A binder for the DUF5025 domain-containing protein from Chitinophaga has a mixed surface to deal with. Strands bearing aliphatic and aromatic side chains lie among loops rich in serines and acidic residues, and covering the greasy parts means also finding partners for the polar groups that lose their water.

The target sequence: MTRSANRLLAVILCFAFYGCTLKDDTPPANGFSDNGTLIYTNYAVKKNWTGGTVIAFTDPIPSAGFTGRVNSVQFLLNALRQNGSYTYIPSDSTAFDKTKNFDIAIMYKNVEYKDGVEVANSGEAYSKPTAGTLKFYPGTGAGAQTFEYTLEFGKEHVVSGFYNGRITSIE

The starting design, an 84-residue minibinder: NLEDIIKELKEFVIEQVKEKYGKKSSNEKVKEVLEKADAIVFLYRPPFGSLYSSNGSSPGSLSESRIKEIKEFLEDYIKRVFRK

Predicted complex (target, then binder):
């Protein structure tokens, strides 16, 4: 009867220590996870309209006559405010609060463009979330801003995203 | 082109408001919906950085399915605006 209790304890302690060292100090990648699949969005763009701001996390930012595929997640807010926290609410809800809610967001996955024109039925597009959040706060560098967001398209389709960096403004 | 799409969406808004709310609509409520429609057109396109610096037309277009999605959203949004 020669069981090594000390070796079992050492193995258990190594798993506990190894589990604690899984902490990752590397910043999250700029992108979103769509049901566990990471999609990079290395750029953020904003444009202001009367009564609102569009903020988009995209890769790439298309140029004139762009041909290629785009991944993006885009939100329409009444105002983009520092340390703002926003929750999705349906567009017909009378409980809508312009300081706390958004009523539309879009996720594009591999949507194809040819000469600046969307190719019909290319890629995937989702515009009717069933739930979502967006948080906006200072970034980890000069001029950087941080966004964290979630979207759900039904219970089986979960999106979570992150962006830290500069925001390109379109006038 | 994008200008024609925006015009189509604005006409859709006016027709929906007239059909469902008749002469009870206010100019301010209609203006609010029209401004939302402008922003939604941009939301449905990936942001084209410097493309809007050209002399007139915005390049690109929206597919018929995107226009349908925008119209569905605007129908619901009109309900919210006109319930106030």
């Amino acid at each position: 009867m020669t069981r090594s209790a000390n070796r079992l304890l050492a193995v258990i302690l190594c798993f506990a220590f190894y589990g604690c060292t899984l902490k990752d100090d590397t910043p999250p990648a700029n992108g979103f996870s769509d049901n566990g699949t990471l999609i990079y969005t290395n750029y953020a763009v904003k444009k202001n309209w009367t009564g609102g701001t569009v903020i988009a996390f995209t890769d790439p930012i298309p140029s004139a006559g762009f041909t290629g595929r785009v991944n993006s997640v885009q939100f329409l807010l009444n105002a983009l405010r520092q340390n703002g926290s926003y929750t999705y609410i349906p567009s017909d809800s009378t409980a809508f609060d312009k300081t706390k809610n958004f009523d539309i967001a879009i996720m594009y996955k591999n949507v194809e463009y040819k000469d600046g024109v969307e190719v019909a039925n290319s890629g995937e597009a989702y515009s009717k979330p069933t739930a979502g959040t967006l948080k906006f706060y200072p970034g980890t560098g000069a001029g950087a801003q941080t966004f964290e967001y979630t979207l759900e398209f039904g219970k089986e389709h979960v999106v979570s995203g992150f962006y830290n960096g500069r925001i390109t403004s379109i006038e | 082109n994008l200008e024609d799409i925006i015009k189509e969406l604005k006409e859709f808004v006016i027709e929906q408001v007239k059909e469902k709310y008749g002469k009870k609509s206010s100019n301010e409520k209609v203006k609010e919906v029209l401004e939302k429609a402008d922003a939604i057109v941009f939301l449905y396109r990936p942001p084209f950085g410097s493309l809007y610096s050209s002399n007139g037309s915005s390049p690109g277009s929206l597919s018929e399915s995107r226009i349908k999605e925008i119209k569905e959203f605007l129908e619901d949004y009109i309900k919210r605006v006109f319930r106030k």

All structures and effects here come from computational prediction, and none has been measured. Each round makes two mutations in the parent, the best binder so far.

## Round 1: P47G+F73A

Is P47G+F73A predicted to help or hurt binding? Neither, so the parent stays. The binder's loop residue Pro47 rests on the target's Val45 and Ala56, whereas glycine makes a backbone hydrogen bond to Gln74. In helix 4, Phe73 covers the target's Ser91, Asp103 and Ile104, while alanine only grazes Ile104. The binder shifts, and new backbone hydrogen bonds may offset the lost packing.

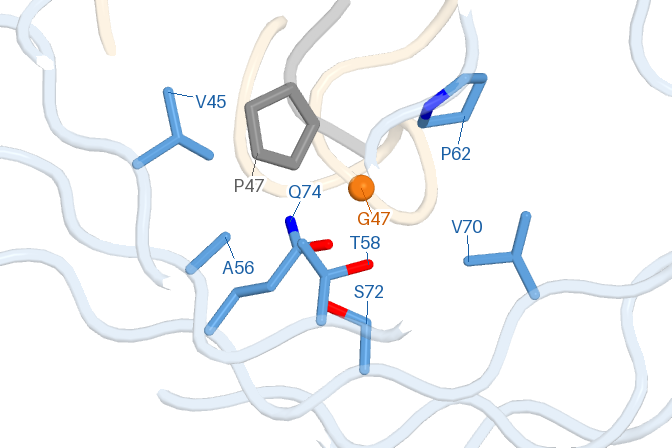
P47G near the target's Val45, Ala56 and Gln74, with the old side chain gray, the new one orange and target residues blue. Dashes in these pictures mark polar contacts in a single prediction; the text goes by what most predictions agree on, which may be fewer bonds.

## Round 2: F42Y+F73L

Does predicted binding go up, down or stay flat with F42Y+F73L? Down. Phe42, in the binder's helix 2, lies against the target's Lys47, Trp49 and Val54, but tyrosine just brushes Gln74. Leu73 keeps the target's Ile104 and reaches Lys128, giving up Ser91 and Asp103. Both rings lose their seats, so either change could be responsible.

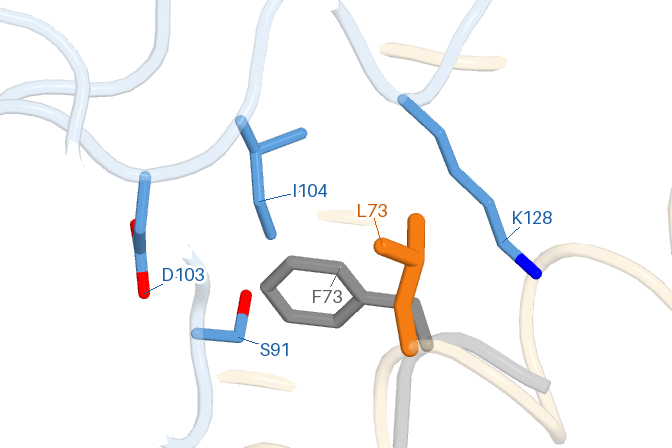
F73L with the target's Ser91, Asp103, Ile104 and Lys128.

## Round 3: E35R+F73M

Does E35R+F73M leave the modelled affinity intact? No, it drops. The binder's position 35, in helix 2, touches the target's Thr50 with either charge. Met73 retains only Ile104 of phenylalanine's target partners, and the binder's Tyr44 loses packing too. A flexible chain may replace a broad ring poorly, though the charge reversal could also matter.

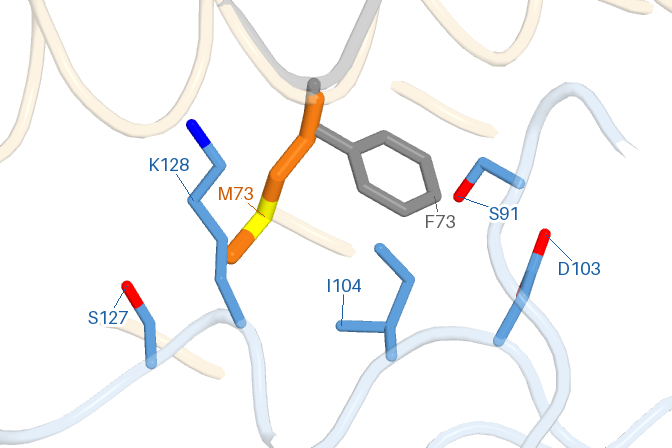
F73M beside the target's Ser91, Asp103 and Ile104.

## Round 4: A37I+P59S

Is A37I+P59S expected to strengthen binding? No, it weakens it sharply. Neither position, in helix 2 and a loop respectively, steadily touches the target before or after. Yet the binder moves, losing hydrogen bonds to the target's Gln74 and Ser127. Direct contacts at the mutated sites cannot explain this, and an effect on the binder's own shape is one possibility.

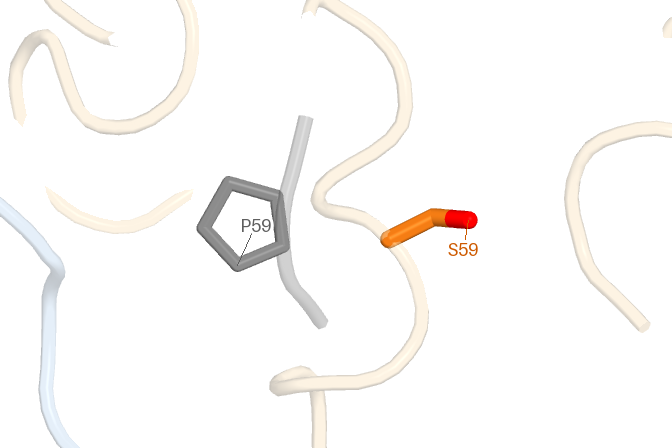
P59S, with the old binder laid onto the new pose and no target residue close enough to draw.

## Round 5: P59G+F73A

Is P59G+F73A predicted to be affinity-enhancing, affinity-reducing or neutral? Affinity-reducing. The binder's position 59 remains away from the target, and Ala73 only skims the target's Ser91 and Ile104. Since F73A was tolerated in round 1, suspicion falls on losing the rigid Pro59, although P47G may have compensated there.

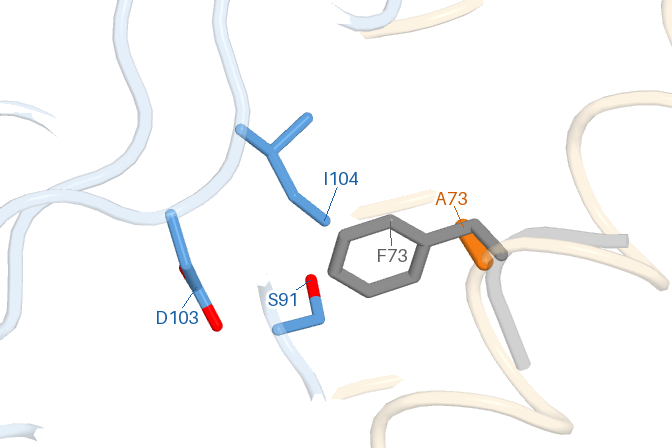
F73A with the target's Ser91, Asp103 and Ile104.

## Round 6: Y44Q+P47W

Does Y44Q+P47W help or hurt in the model? It hurts. Tyr44, in the binder's helix 2, lies across the target's Ile104, Ile106 and Ser127. Glutamine hydrogen-bonds to the target's Tyr108 but supplies none of that packing. Trp47 finds no lasting contact in place of proline's, and the pose shifts. Losing both nonpolar patches is the likely cost.

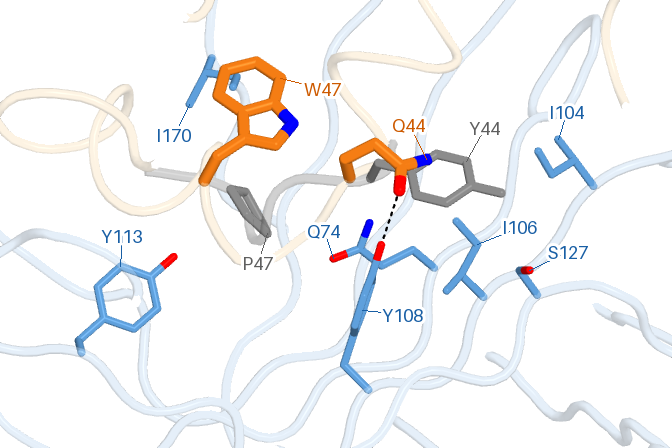
Y44Q+P47W near the target's Ile104, Ile106, Tyr108 and Ser127.

## Round 7: F48Y+F73P

Up, down or flat: where does F48Y+F73P send predicted binding? Far down. The binder's loop residue Phe48 sits against the target's Pro62 and Tyr113, but tyrosine moves to Val45 and Ile170. Pro73 touches only the target's Ile104 and, lacking a backbone NH, may distort helix 4.

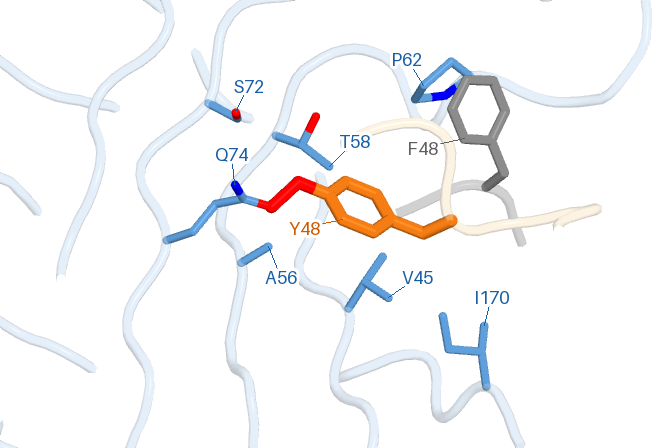
F48Y among the target's Val45, Pro62 and Ile170.

## Round 8: S63K+R80E

Does computed affinity survive S63K+R80E? No, it falls steeply. The binder's loop position 63 is marginal with either residue. Arg80, in helix 4, forms a salt bridge with the target's Asp103, hydrogen-bonds to the Ser91 backbone and packs along that loop as far as Phe96. Glutamate makes neither bond and brings negative charge beside the target's Asp92, making it the likelier cause.

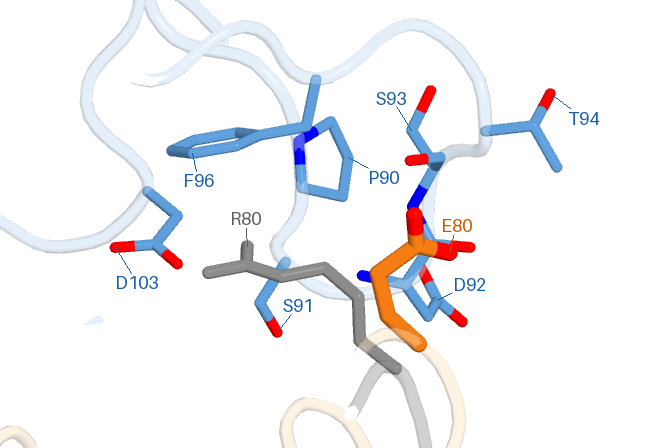
R80E beside the target's Ser91, Asp92, Phe96 and Asp103.

## Round 9: A39I+D76Y

Does A39I+D76Y strengthen predicted binding? No, it becomes much weaker. In helix 2, Ile39 meets the same target residues as alanine, Trp49 and Leu76. In helix 4, Tyr76 removes a like-charge pairing with the target's Asp92, which sounds favorable. But the pose shifts and the binder's Lys36 loses its salt bridge to the target's Asp103, suggesting that the added bulk fits badly.

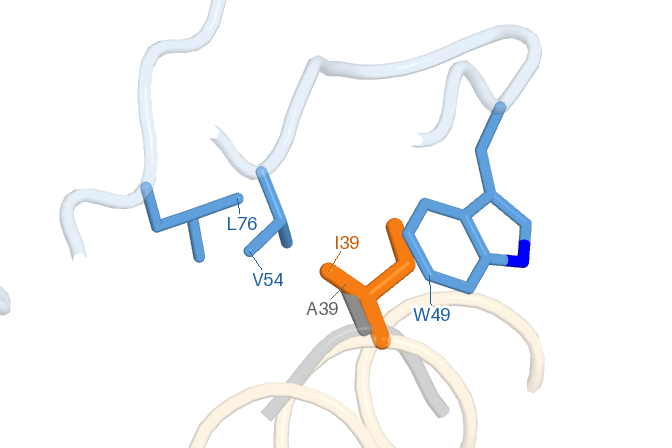
A39I against the target's Trp49, Val54 and Leu76.

## Round 10: F48S+F73L

Does the model class F48S+F73L as enhancing, reducing or neutral for affinity? Strongly reducing. The binder's Ser48 makes only glancing contacts, leaving the target's Tyr113 behind, and Leu73 rests on the target's Lys128 alone. A small polar residue probably cannot cover Phe48's nonpolar patch, though both mutations remove packing.

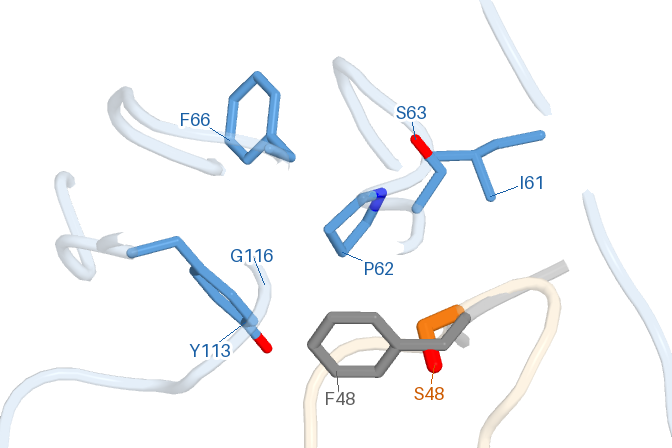
F48S near the target's Ile61, Pro62 and Tyr113.

## Round 11: L43D+Y44F

Should L43D+Y44F help or hurt, according to the prediction? It should hurt. Leu43, in the binder's helix 2, nestles among the target's Val54, Gln74, Phe75, Leu76, Ile104 and Ile106. Aspartate loses Phe75 and both isoleucines and puts a charge in greasy surroundings, the probable penalty. Phe44 keeps tyrosine's packing and gives up its hydrogen bond to the target's Ser127.

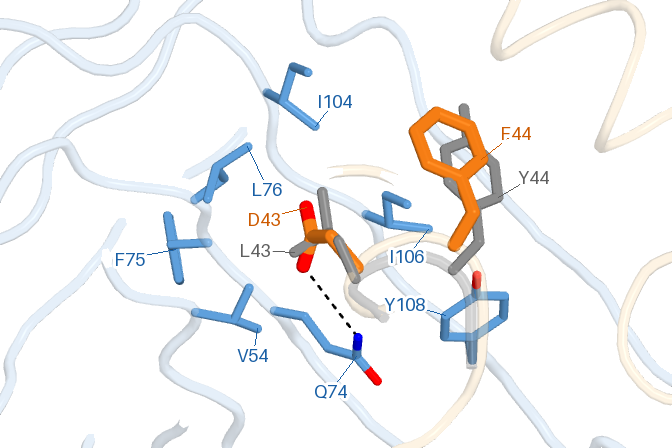
L43D+Y44F with the target's Val54, Phe75, Leu76, Ile104 and Ile106.

## Round 12: F48L+Y77F

Is predicted binding up, down or flat with F48L+Y77F? Flat, and the parent stays. The binder's Leu48 holds the target's Pro62 and Tyr113 as phenylalanine did, which tyrosine and serine failed to do. Nonpolar character thus seems more important here than aromaticity. In helix 4, Phe77 settles onto the target's Ser91 and Ile104 where tyrosine had only light contacts, without a net gain.

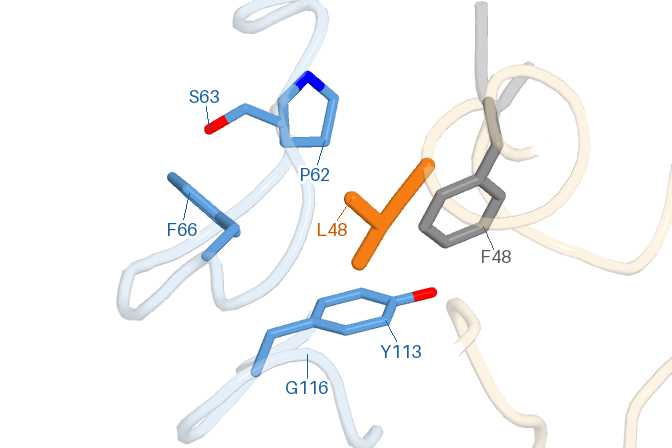
F48L beside the target's Pro62 and Tyr113.

## Round 13: F42V+P47R

Is modelled affinity intact after F42V+P47R? No, it declines. The binder's Val42 keeps the target's Trp49 and Val54 but no longer reaches Lys47. Arg47 abandons the target's Val45 and Ala56 and just grazes Pro62. As with tryptophan, a large residue seems unable to use proline's spot, though the smaller Val42 may contribute.

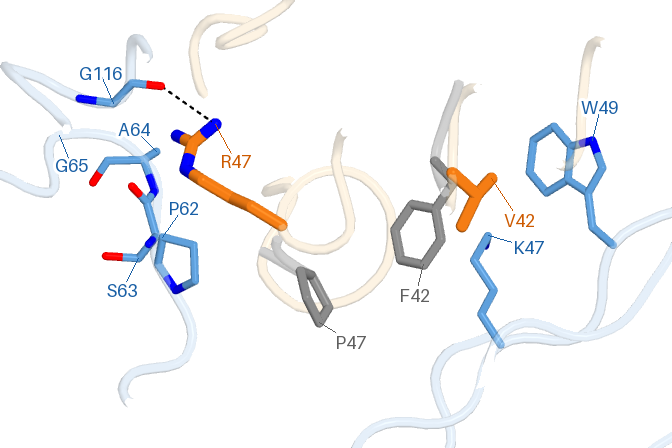
F42V+P47R near the target's Lys47, Trp49 and Pro62.

## Round 14: F42E+R80L

Does F42E+R80L tighten binding in the model? No, it loosens it greatly. The binder's Glu42 gains a salt bridge to the target's Lys47 but leaves Trp49 and Val54. Leu80 touches only the target's Ser91, without arginine's polar bonds. The new charge pair apparently cannot repay these losses.

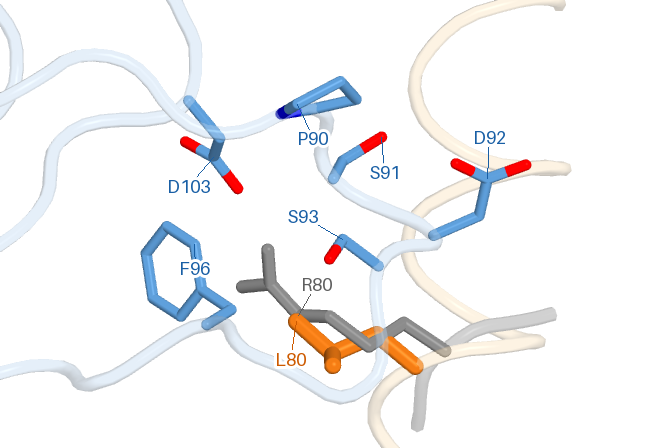
R80L beside the target's Ser91, Phe96 and Asp103.

## Round 15: I40A+R45Q

Is I40A+R45Q expected to enhance affinity, reduce it or be neutral? Neutral, so neither is kept. The binder's Ile40, in helix 2, only brushes the target's Leu76, and alanine loses that touch. Loop position 45 sits lightly by the target's Gln74 with either residue. The pose shifts and trades some contacts, but these side chains seem to have had little to lose.

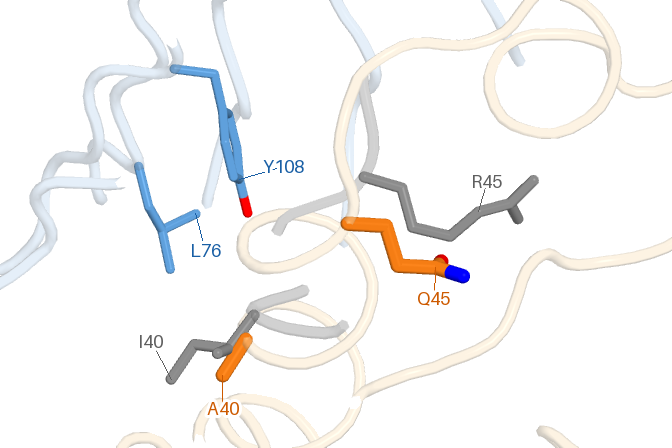
I40A+R45Q near the target's Leu76 and Tyr108.

## Round 16: Y44F+D76E

Does Y44F+D76E help or hurt computed binding? Neither, and the parent stands. The binder's Phe44 again preserves the ring's packing, and Glu76 leaves a negative charge near the target's Asp92. The tyrosine hydroxyl looks dispensable, which points to L43D as the trouble in round 11.

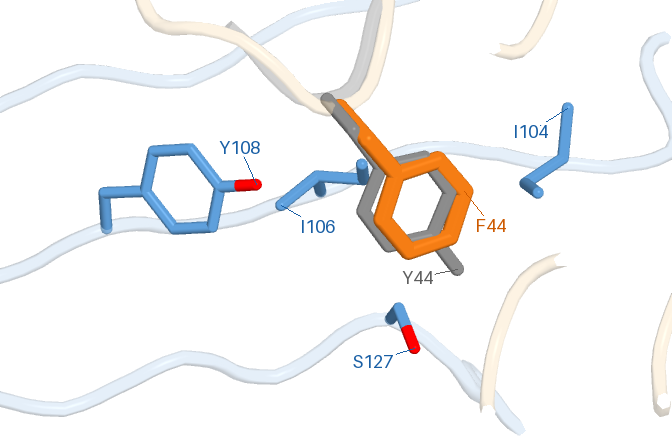
Y44F against the target's Ile104, Ile106 and Ser127.

## Round 17: L43M+S65Q

Up, down or flat: what is predicted for L43M+S65Q? Up, and this becomes the parent. The binder's Met43 keeps all of leucine's target partners, adds Ala105 and gains a backbone hydrogen bond to Tyr108. The binder's Arg45 also bonds to that tyrosine, while Tyr44 loses its bond to the target's Ser127. Position 65, in helix 4, has no steady contact either way. Methionine's longer, flexible chain plausibly fills the site better, though it is not tested alone.

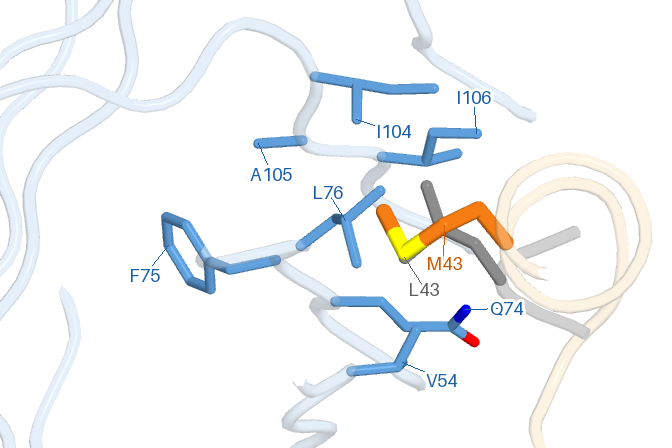
L43M among the target's Val54, Phe75, Leu76, Ile104, Ala105 and Ile106.

## Round 18: A37V+S53L

Does A37V+S53L leave the new parent's predicted affinity intact? It actually raises it, and both mutations are kept. The binder's Val37, like alanine, has no steady target contact. In helix 3, Ser53 grazes the target's Ile170 and leucine grazes Lys47. Next door, however, the binder's Tyr52 now packs against the target's Ser63 and Ala64 and hydrogen-bonds to the Ala64 backbone. The benefit may be indirect, and neither mutation can claim it alone.

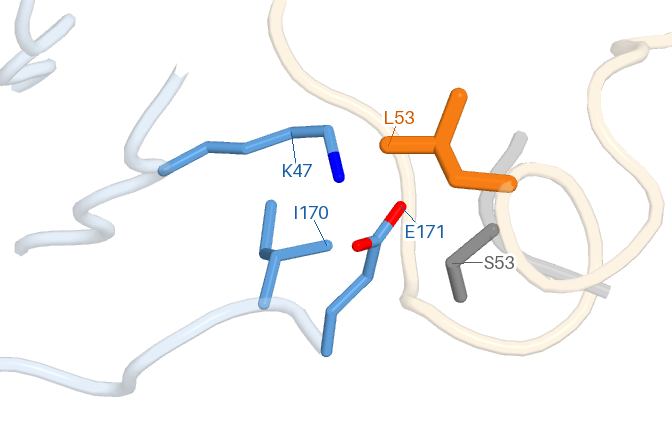
S53L near the target's Lys47, Ile170 and Glu171.

## What this target wants

The best design carries A37V+L43M+S53L+S65Q, ranks above the start and has a confidently predicted interface.

Its sequence: NLEDIIKELKEFVIEQVKEKYGKKSSNEKVKEVLEKVDAIVFMYRPPFGSLYLSNGSSPGSLSEQRIKEIKEFLEDYIKRVFRK

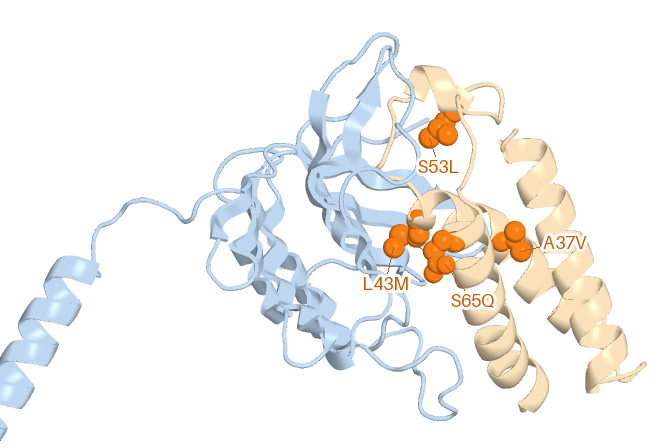
The final complex, with the target pale blue, the binder pale orange and side chains that differ from the start as orange spheres.

The predictions favor a nonpolar face on helix 2, laid across the target's strands. That means phenylalanine at binder position 42 against the target's Trp49 and Val54, methionine or leucine at 43, and an aromatic ring at 44 over the target's Ile104 and Ile106. In the following loop, they favor a compact residue at 47 and phenylalanine or leucine at 48, although the final model shows Gly49 and Tyr52 holding the target's Pro62 to Ala64 stretch and no firm contact from Phe48.

On helix 4, the models favor Arg80 facing the target's Asp103 and Ser91 backbone. Phenylalanine is the safest choice at 73, since only one variant without it kept pace.

Because mutations came in pairs, the cautions are inferences: avoid negative charge at binder positions 42, 43 and 80, large residues at 47, polar groups at 48, and added bulk at 39 and 76 together. Positions away from the target deserve care too, as both variants lacking Pro59 were predicted to bind more weakly.